Q: The target is a DUF3037 domain-containing protein from Actinomycetes.

Target sequence: MAARSAGQAGSAAVNEGTCAERDVFEYALLRVVPRVERGETMNAGVVLYCRARSLVVARTHLDEDRLRALDPHADPVGVRAALHAAERVCDGGDAAGQAAGDAPGSRFRWLVAPRSTVVQPGPVHTGLTCDPEAEAERLLELLVR

Starting minibinder: RIEEFSEEALSFLRMAFRYYKELGLSLEEAARQFQKTEEEFDDGDISKLSFEEILEVFKELEKQ

Structure prediction before any mutation:
């Protein structure tokens, strides 16, 4: 006797707050690399891009105890400055007008391009969300903090 | 020279310069990082600049 599917309609009925429209987003972690020669990294932020919303956002959090554990000679002021620099690229100042329509995507692509500075992007991942800013906060809480 | 770029390209160059400056890079290292990143970043106006051209732009931006 074949078992009947247990996961039907009931689960869908309790999905309060389910969004009707989900947008594709892309994200990458921002990683601190205090000593490039050791190849050790720690997560310290997320940058997220949602084309449908013309949105690029960074959320950062530096755990200084973790940084010190990884490299007792690390410079947290310099690391925090680098994380702030990434946030400012996402903010872009005033990207108003028609040129701004491409600016979020260009800023994201630039931020996730490989580099050898103290803050480096991880691989790009994709997902679906109905609230990209909340998704960035969720990813920060889940993967960074 | 800064005047040779569109406003859009110049805004991007200023953004990149500010980014590297905040990281504490020398002008030479900033120009190298910019060139490497732009090889992966297909933006016709500025993706073809030589290291020397990038360095000159950054030197000019530093004076502002």
């Amino acid at each position: 006797m074949a078992a009947r599917s247990a996961g039907q309609a009931g689960s869908a009925a309790v999905n309060e707050g389910t969004c009707a429209e989900r947008d594709v987003f892309e994200y990458a972690l921002l990683r601190v690399v205090p000593r490039v020669e050791r190849g050790e990294t720690m997560n310290a932020g997320v940058v997220l891009y949602c084309r449908a919303r013309s949105l690029v956002v960074a959320r950062t959090h530096l755990d200084e105890d973790r940084l010190r554990a990884l490299d007792p000679h690390a410079d947290p002021v310099g690391v925090r400055a680098a994380l702030h620099a990434a946030e400012r690229v996402c903010d872009g100042g005033d990207a108003a007008g028609q040129a701004a329509g491409d600016a979020p995507g260009s800023r994201f692509r630039w931020l996730v391009a490989p580099r050898s500075t103290v803050v480096q992007p991880g691989p790009v991942h994709t997902g679906l969300t109905c609230d990209p800013e909340a998704e960035a906060e969720r990813l920060l809480e889940l993967l960074v903090r | 020279r800064i005047e040779e770029f569109s406003e859009e390209a110049l805004s991007f160059l200023r953004m990149a310069f500010r980014y590297y400056k905040e990281l504490g890079l020398s002008l030479e290292e900033a120009a190298r990082q910019f060139q490497k990143t732009e090889e992966e970043f297909d933006d016709g106006d500025i993706s073809k600049l030589s290291f020397e051209e990038i360095l000159e732009v950054f030197k000019e931006l530093e004076k502002q």

A: Every structure and outcome here is a computed prediction, with no experimental test behind it.

Q: What does L25M do to the binder?

A: It is predicted to be severely damaging. L25 sits in a loop with no steady target contact, yet with methionine the binder has no reliably placed pose. The contacts don't explain why.

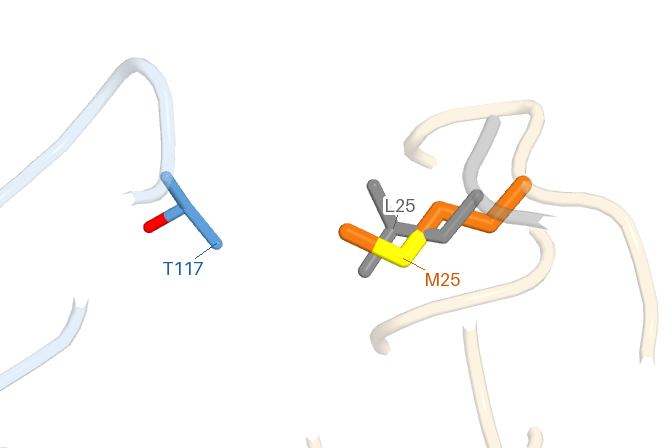
L25M near target T117, with the old side chain gray, the new one orange and target residues blue. In every panel, a dashed line is a polar contact in that particular model; the text goes by what most predictions agree on, which may be fewer bonds.

Q: What about Q33A with K36R, in helix 2?

A: The pair is expected to hurt badly. Q33 hydrogen-bonds to target S116 and lies against T117, while K36 only grazes S116. The mutant has no dependable binding pose. Alanine cannot supply that side-chain bond, a plausible cause, but the edits aren't separated.

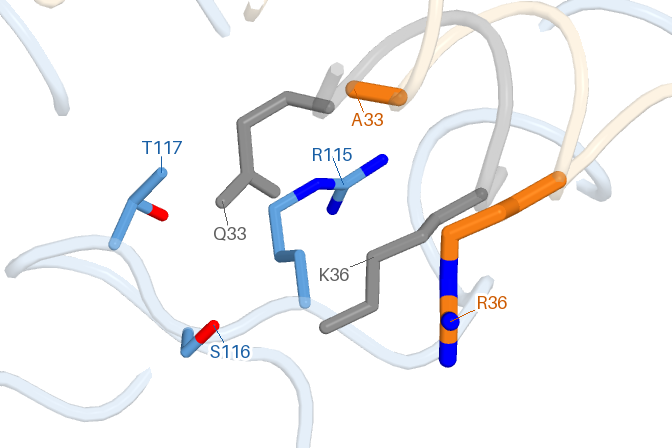
Q33A and K36R beside target R115, S116 and T117.

Q: And Y19L, in helix 1?

A: It is predicted to be strongly deleterious. Y19 rests on target A85, A86, V89 and W110 and hydrogen-bonds to R115. With leucine, the binder's placement becomes uncertain, suggesting that a smaller side chain without the ring and hydroxyl serves this patch poorly.

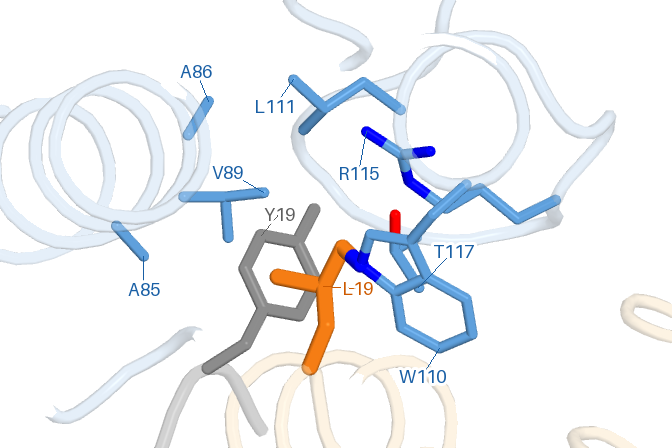
Y19L among target A85, A86, V89, W110, L111, R115 and T117.

Q: How does the loop edit D42G fare?

A: It is expected to help, and this mutant becomes the parent. Neither residue holds a target contact, but the interface shifts. Binder Y20 and E38 gain hydrogen bonds to target R115 and W110, respectively. Binder T37 leaves W110, and F41 trades target R109 and W110 for P114. Glycine's flexibility may let helix 2 settle differently.

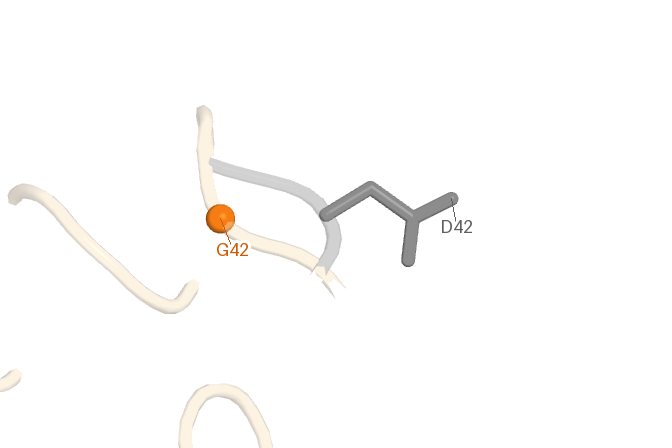
D42G, with the old binder laid onto the new pose and no target residue close enough to draw.

Q: What happens with Q33E?

A: The prediction is highly damaging. Glutamate still lies against target T117 but loses the hydrogen bond to S116. It matches glutamine in shape, so the likely problem is its negative charge or its lack of an amide hydrogen to donate.

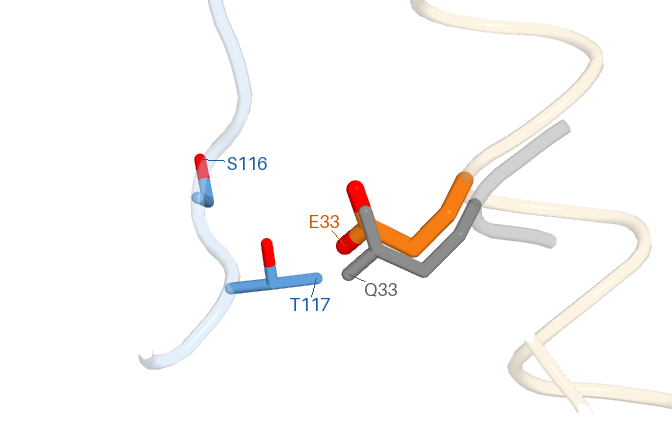
Q33E beside target S116 and T117.

Q: And K36E, along the same helix?

A: That is expected to hurt. In the parent, K36 hydrogen-bonds to target S116, whereas glutamate merely brushes it. Binder Y20 also loses its bond to target R115. As with Q33E, replacing a donor with an acid seems to suit this target loop poorly.

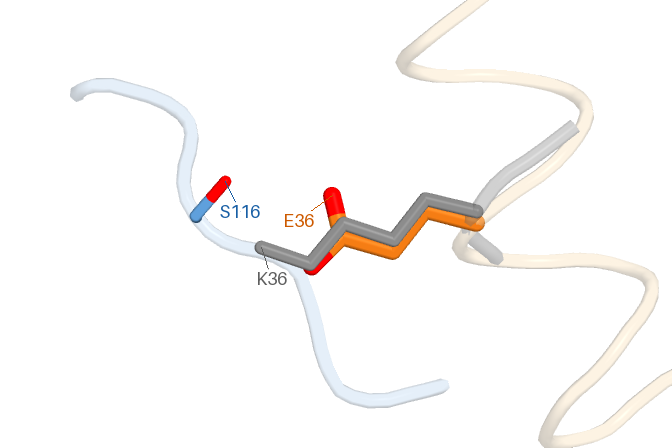
K36E next to target S116.

Q: What comes of E38K with E40Y?

A: Together they are predicted to be advantageous, and both are carried forward. E40 has no steady contact, while Y40 lies on target P114, a common pairing of aromatic ring and proline. K38 gives up E38's hydrogen bond to target W110.

Elsewhere, binder S11 bonds to the backbone of target D102, binder F12 meets target S106, and binder E22 bonds to target H84. Binder Y19 loses target A86 and V89, and Y20 loses its R115 bond. The proline contact may contribute, but neither edit is isolated.

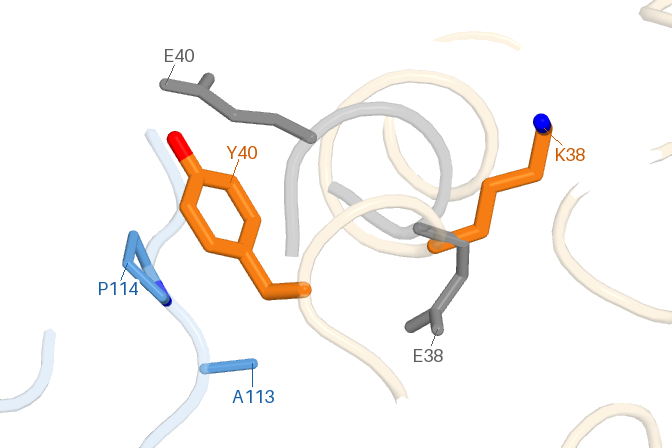
E40Y and E38K with target A113 and P114, the old binder laid onto the new pose.

Q: How about S11L with L23I?

A: These are predicted to be neutral, so the parent stays. Leucine drops S11's hydrogen bonds to the backbone of target G101 and D102 and only skims A103, S106 and R107. I23 touches target A82 and T117, as L23 does. Other changes may offset each other: binder E8 gains a bond to target S106, for example, while binder T37 loses one to the backbone of P114.

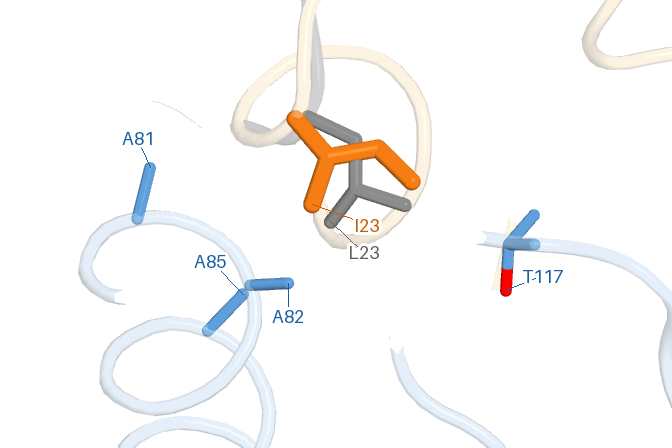
L23I among target A81, A82, A85 and T117.

Q: What does F41L do in helix 2?

A: It is predicted to be highly beneficial, and it joins the parent. F41 lies against target R109 and W110. Leucine keeps the W110 contact and makes a backbone hydrogen bond with R109. Binder Y40 now reaches target A113, and binder S11 bonds to the side chain of target D102 instead of its backbone. The smaller hydrophobic group may let the helix sit more snugly.

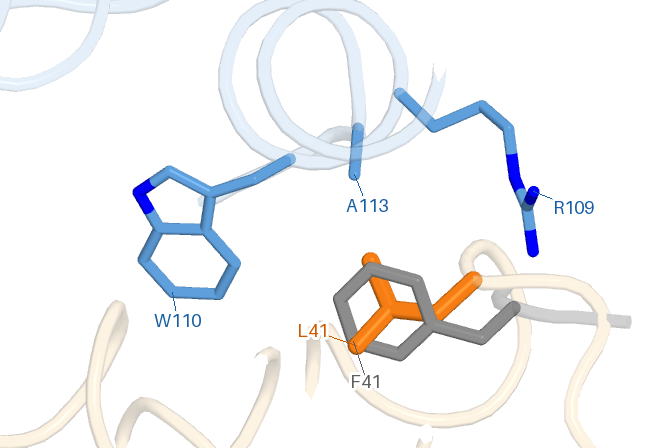
F41L beside target R109, W110 and A113.

Q: And R18S, in helix 1?

A: It is predicted to be tolerated, though without gain, and isn't kept. R18 leans on target A96, while serine has no steady partner. That loop contact appears dispensable.

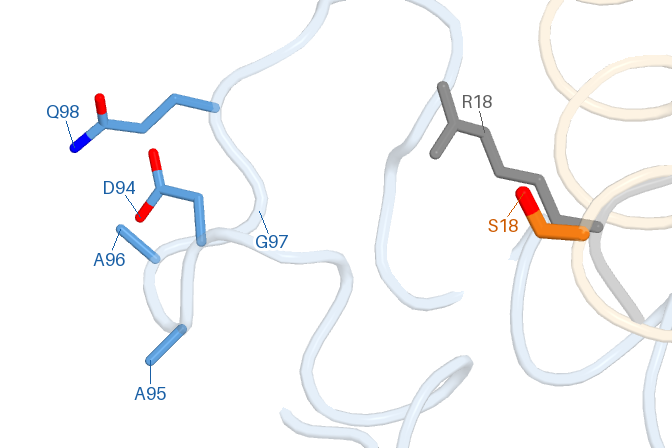
R18S facing target D94, A95, A96, G97 and Q98.

Q: What about E7A with Y19R?

A: This mutant is expected to hurt greatly. E7 hardly reaches target G101, but Y19 rests on target A85 and W110, and after the edits no pose is reliable. A charge on that nonpolar patch is the likelier culprit, though E7A may contribute.

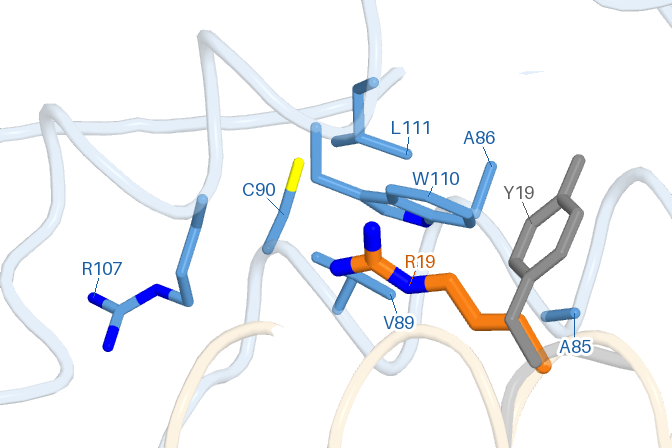
Y19R laid onto the earlier design's pose, with target A85, A86, V89, C90, R107, W110 and L111.

Q: How do M15Q and R18M fare together?

A: They are predicted to be very damaging. M15 spans target V89, R107 and W110, whereas glutamine keeps only R107. M18 loses target A96 and just grazes A95. Since R18S is tolerated, suspicion falls on the polar replacement for M15, without proving it responsible.

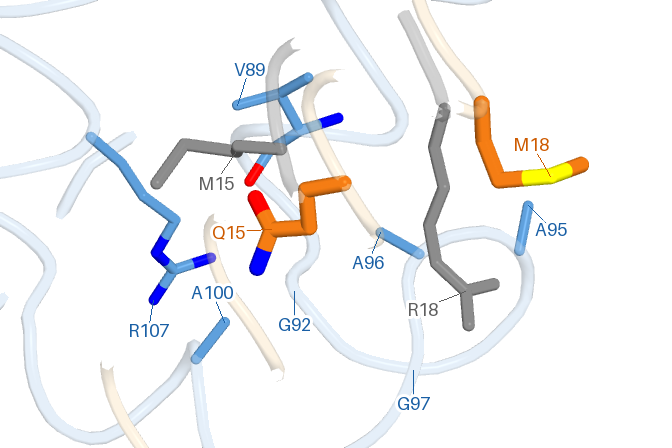
M15Q and R18M with target V89, G92, A95, A96, G97, A100 and R107.

Q: And R18F with Y19I?

A: A strongly deleterious result is predicted. F18 extends from target A96 to A85, R88, V89 and A95, while I19 keeps target A85 and W110 and adds V89. The broader contact doesn't explain the decline. Every mutant lacking Y19 fares badly, which hints that the tyrosine itself matters, although F18 could share the blame.

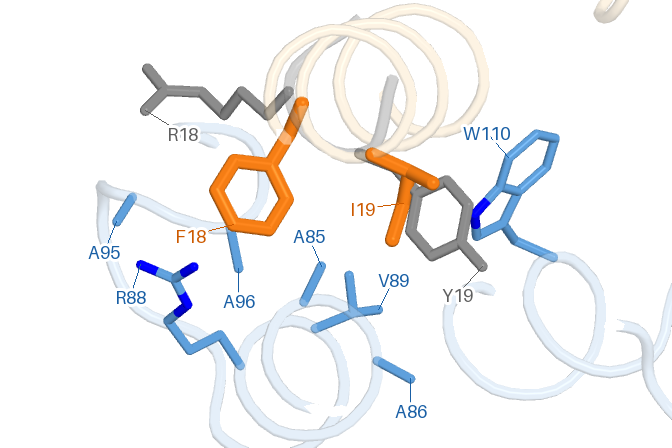
Y19I and R18F among target A85, A86, R88, V89, A95, A96 and W110.

Q: What does L25F do in the loop?

A: It is predicted to be neutral and is left out. Phenylalanine reaches target T117, where leucine has no steady contact, to no evident benefit. Larger size alone therefore seems unlikely to explain L25M, though the parents differ.

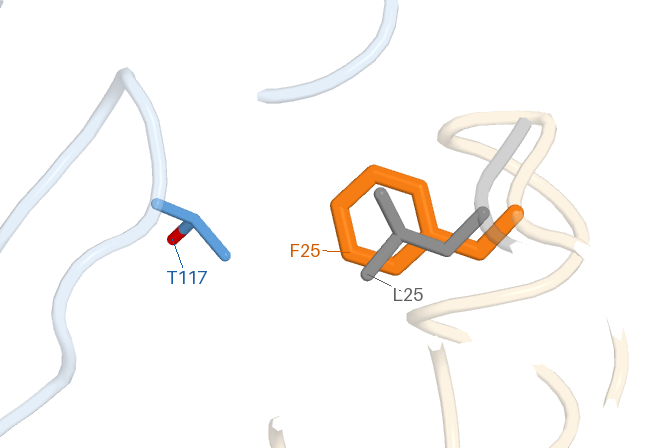
L25F near target T117.

Q: What about E7K with L41I?

A: The combination is expected to hurt. K7 loses E7's faint contact with target G101. I41 stays on target W110 but lacks the backbone bond with R109. Binder E8 and F12 also lose target R109, and S11 loses D102, despite gains such as a bond from binder T37 to target W110. Isoleucine's branch near the backbone might shift the helix, but the charge reversal could matter too.

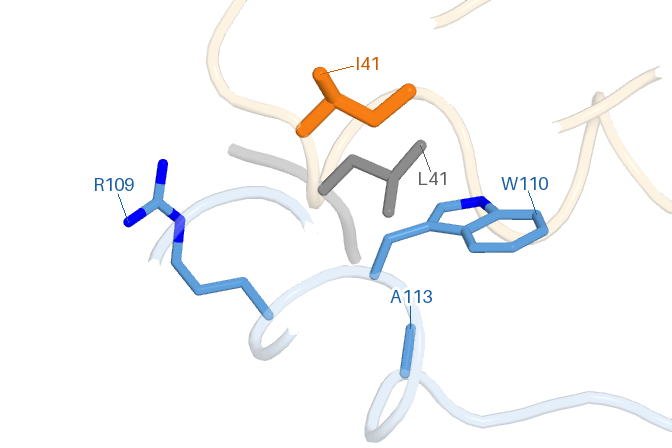
L41I beside target R109, W110 and A113.

Q: And R18S with K63A?

A: Both are predicted to be tolerated, with no advantage over the parent. Serine again gives up target A96, and position 63, in helix 4, holds no target contact as either lysine or alanine.

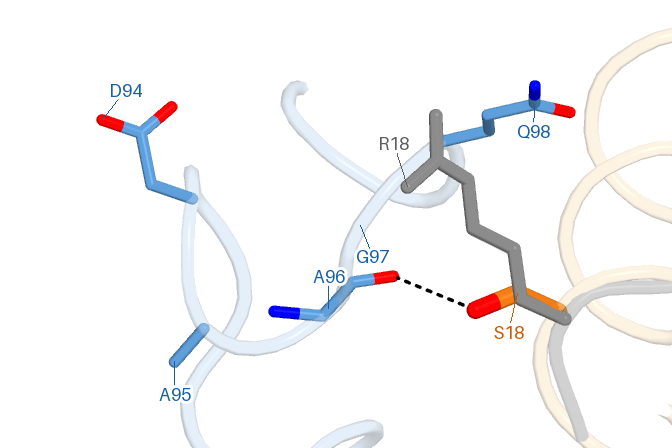
R18S alongside target D94, A95, A96, G97 and Q98.

Q: What happens with E8L?

A: The predicted effect is neutral, so E8 stays. Its salt bridge to target R109 gives way to light leucine contacts with G101, S106 and R109, while binder S11 gains a bond to the backbone of target D102. The salt bridge seems replaceable.

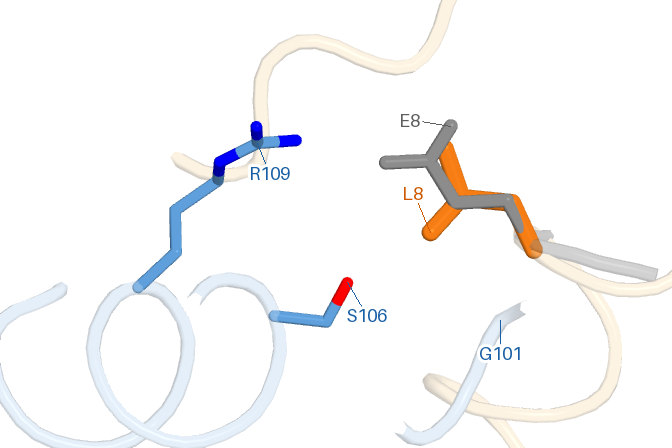
E8L near target G101, S106 and R109.

Q: And Y20K?

A: It is predicted to be severely deleterious. Y20 lies against target W110, while lysine finds no steady partner. Binder Y19 gains target V89, but binder S11, F12 and Q33 lose target D102, R109 and T117, respectively. The aromatic contact probably helps position the wider interface.

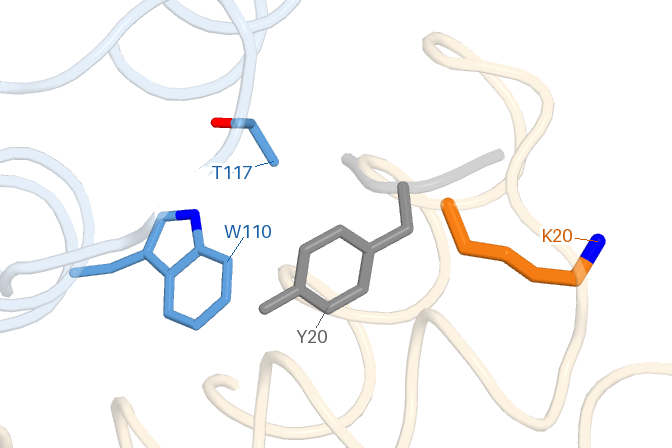
Y20K with target W110 and T117.

Q: Which design comes out best?

A: The one carrying E38K, E40Y, F41L and D42G, which is predicted to be far better than the start and has a confidently modelled interface.

Final sequence: RIEEFSEEALSFLRMAFRYYKELGLSLEEAARQFQKTKEYLGDGDISKLSFEEILEVFKELEKQ

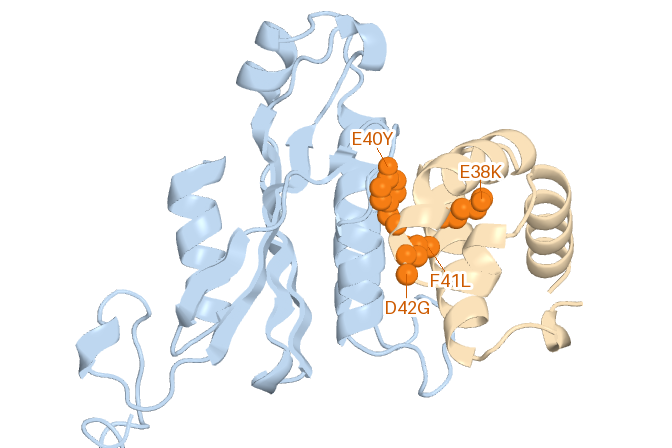
The final complex, with the target pale blue, the binder pale orange and side chains that differ from the start as orange spheres.

Q: What does this target want from a binder?

A: The predictions favor a largely hydrophobic cradle around target W110, formed by binder F12, M15, A16, Y19, Y20, F34, T37 and L41. They favor tyrosine at 19 and 20, leucine over phenylalanine at 41, and probably a nonpolar side chain at 15. Along target A113 to T117, they favor glutamine at 33 and lysine over glutamate at 36, with Y40 on P114, an edit seen only alongside K38. Glycine is preferred to aspartate in the binder's loop at 42.

Binder positions 8, 11, 18, 23 and 63 appear more forgiving. The predictions argue against acids facing target S116, replacing either central tyrosine, methionine at 25, and assuming that added contact alone improves a design.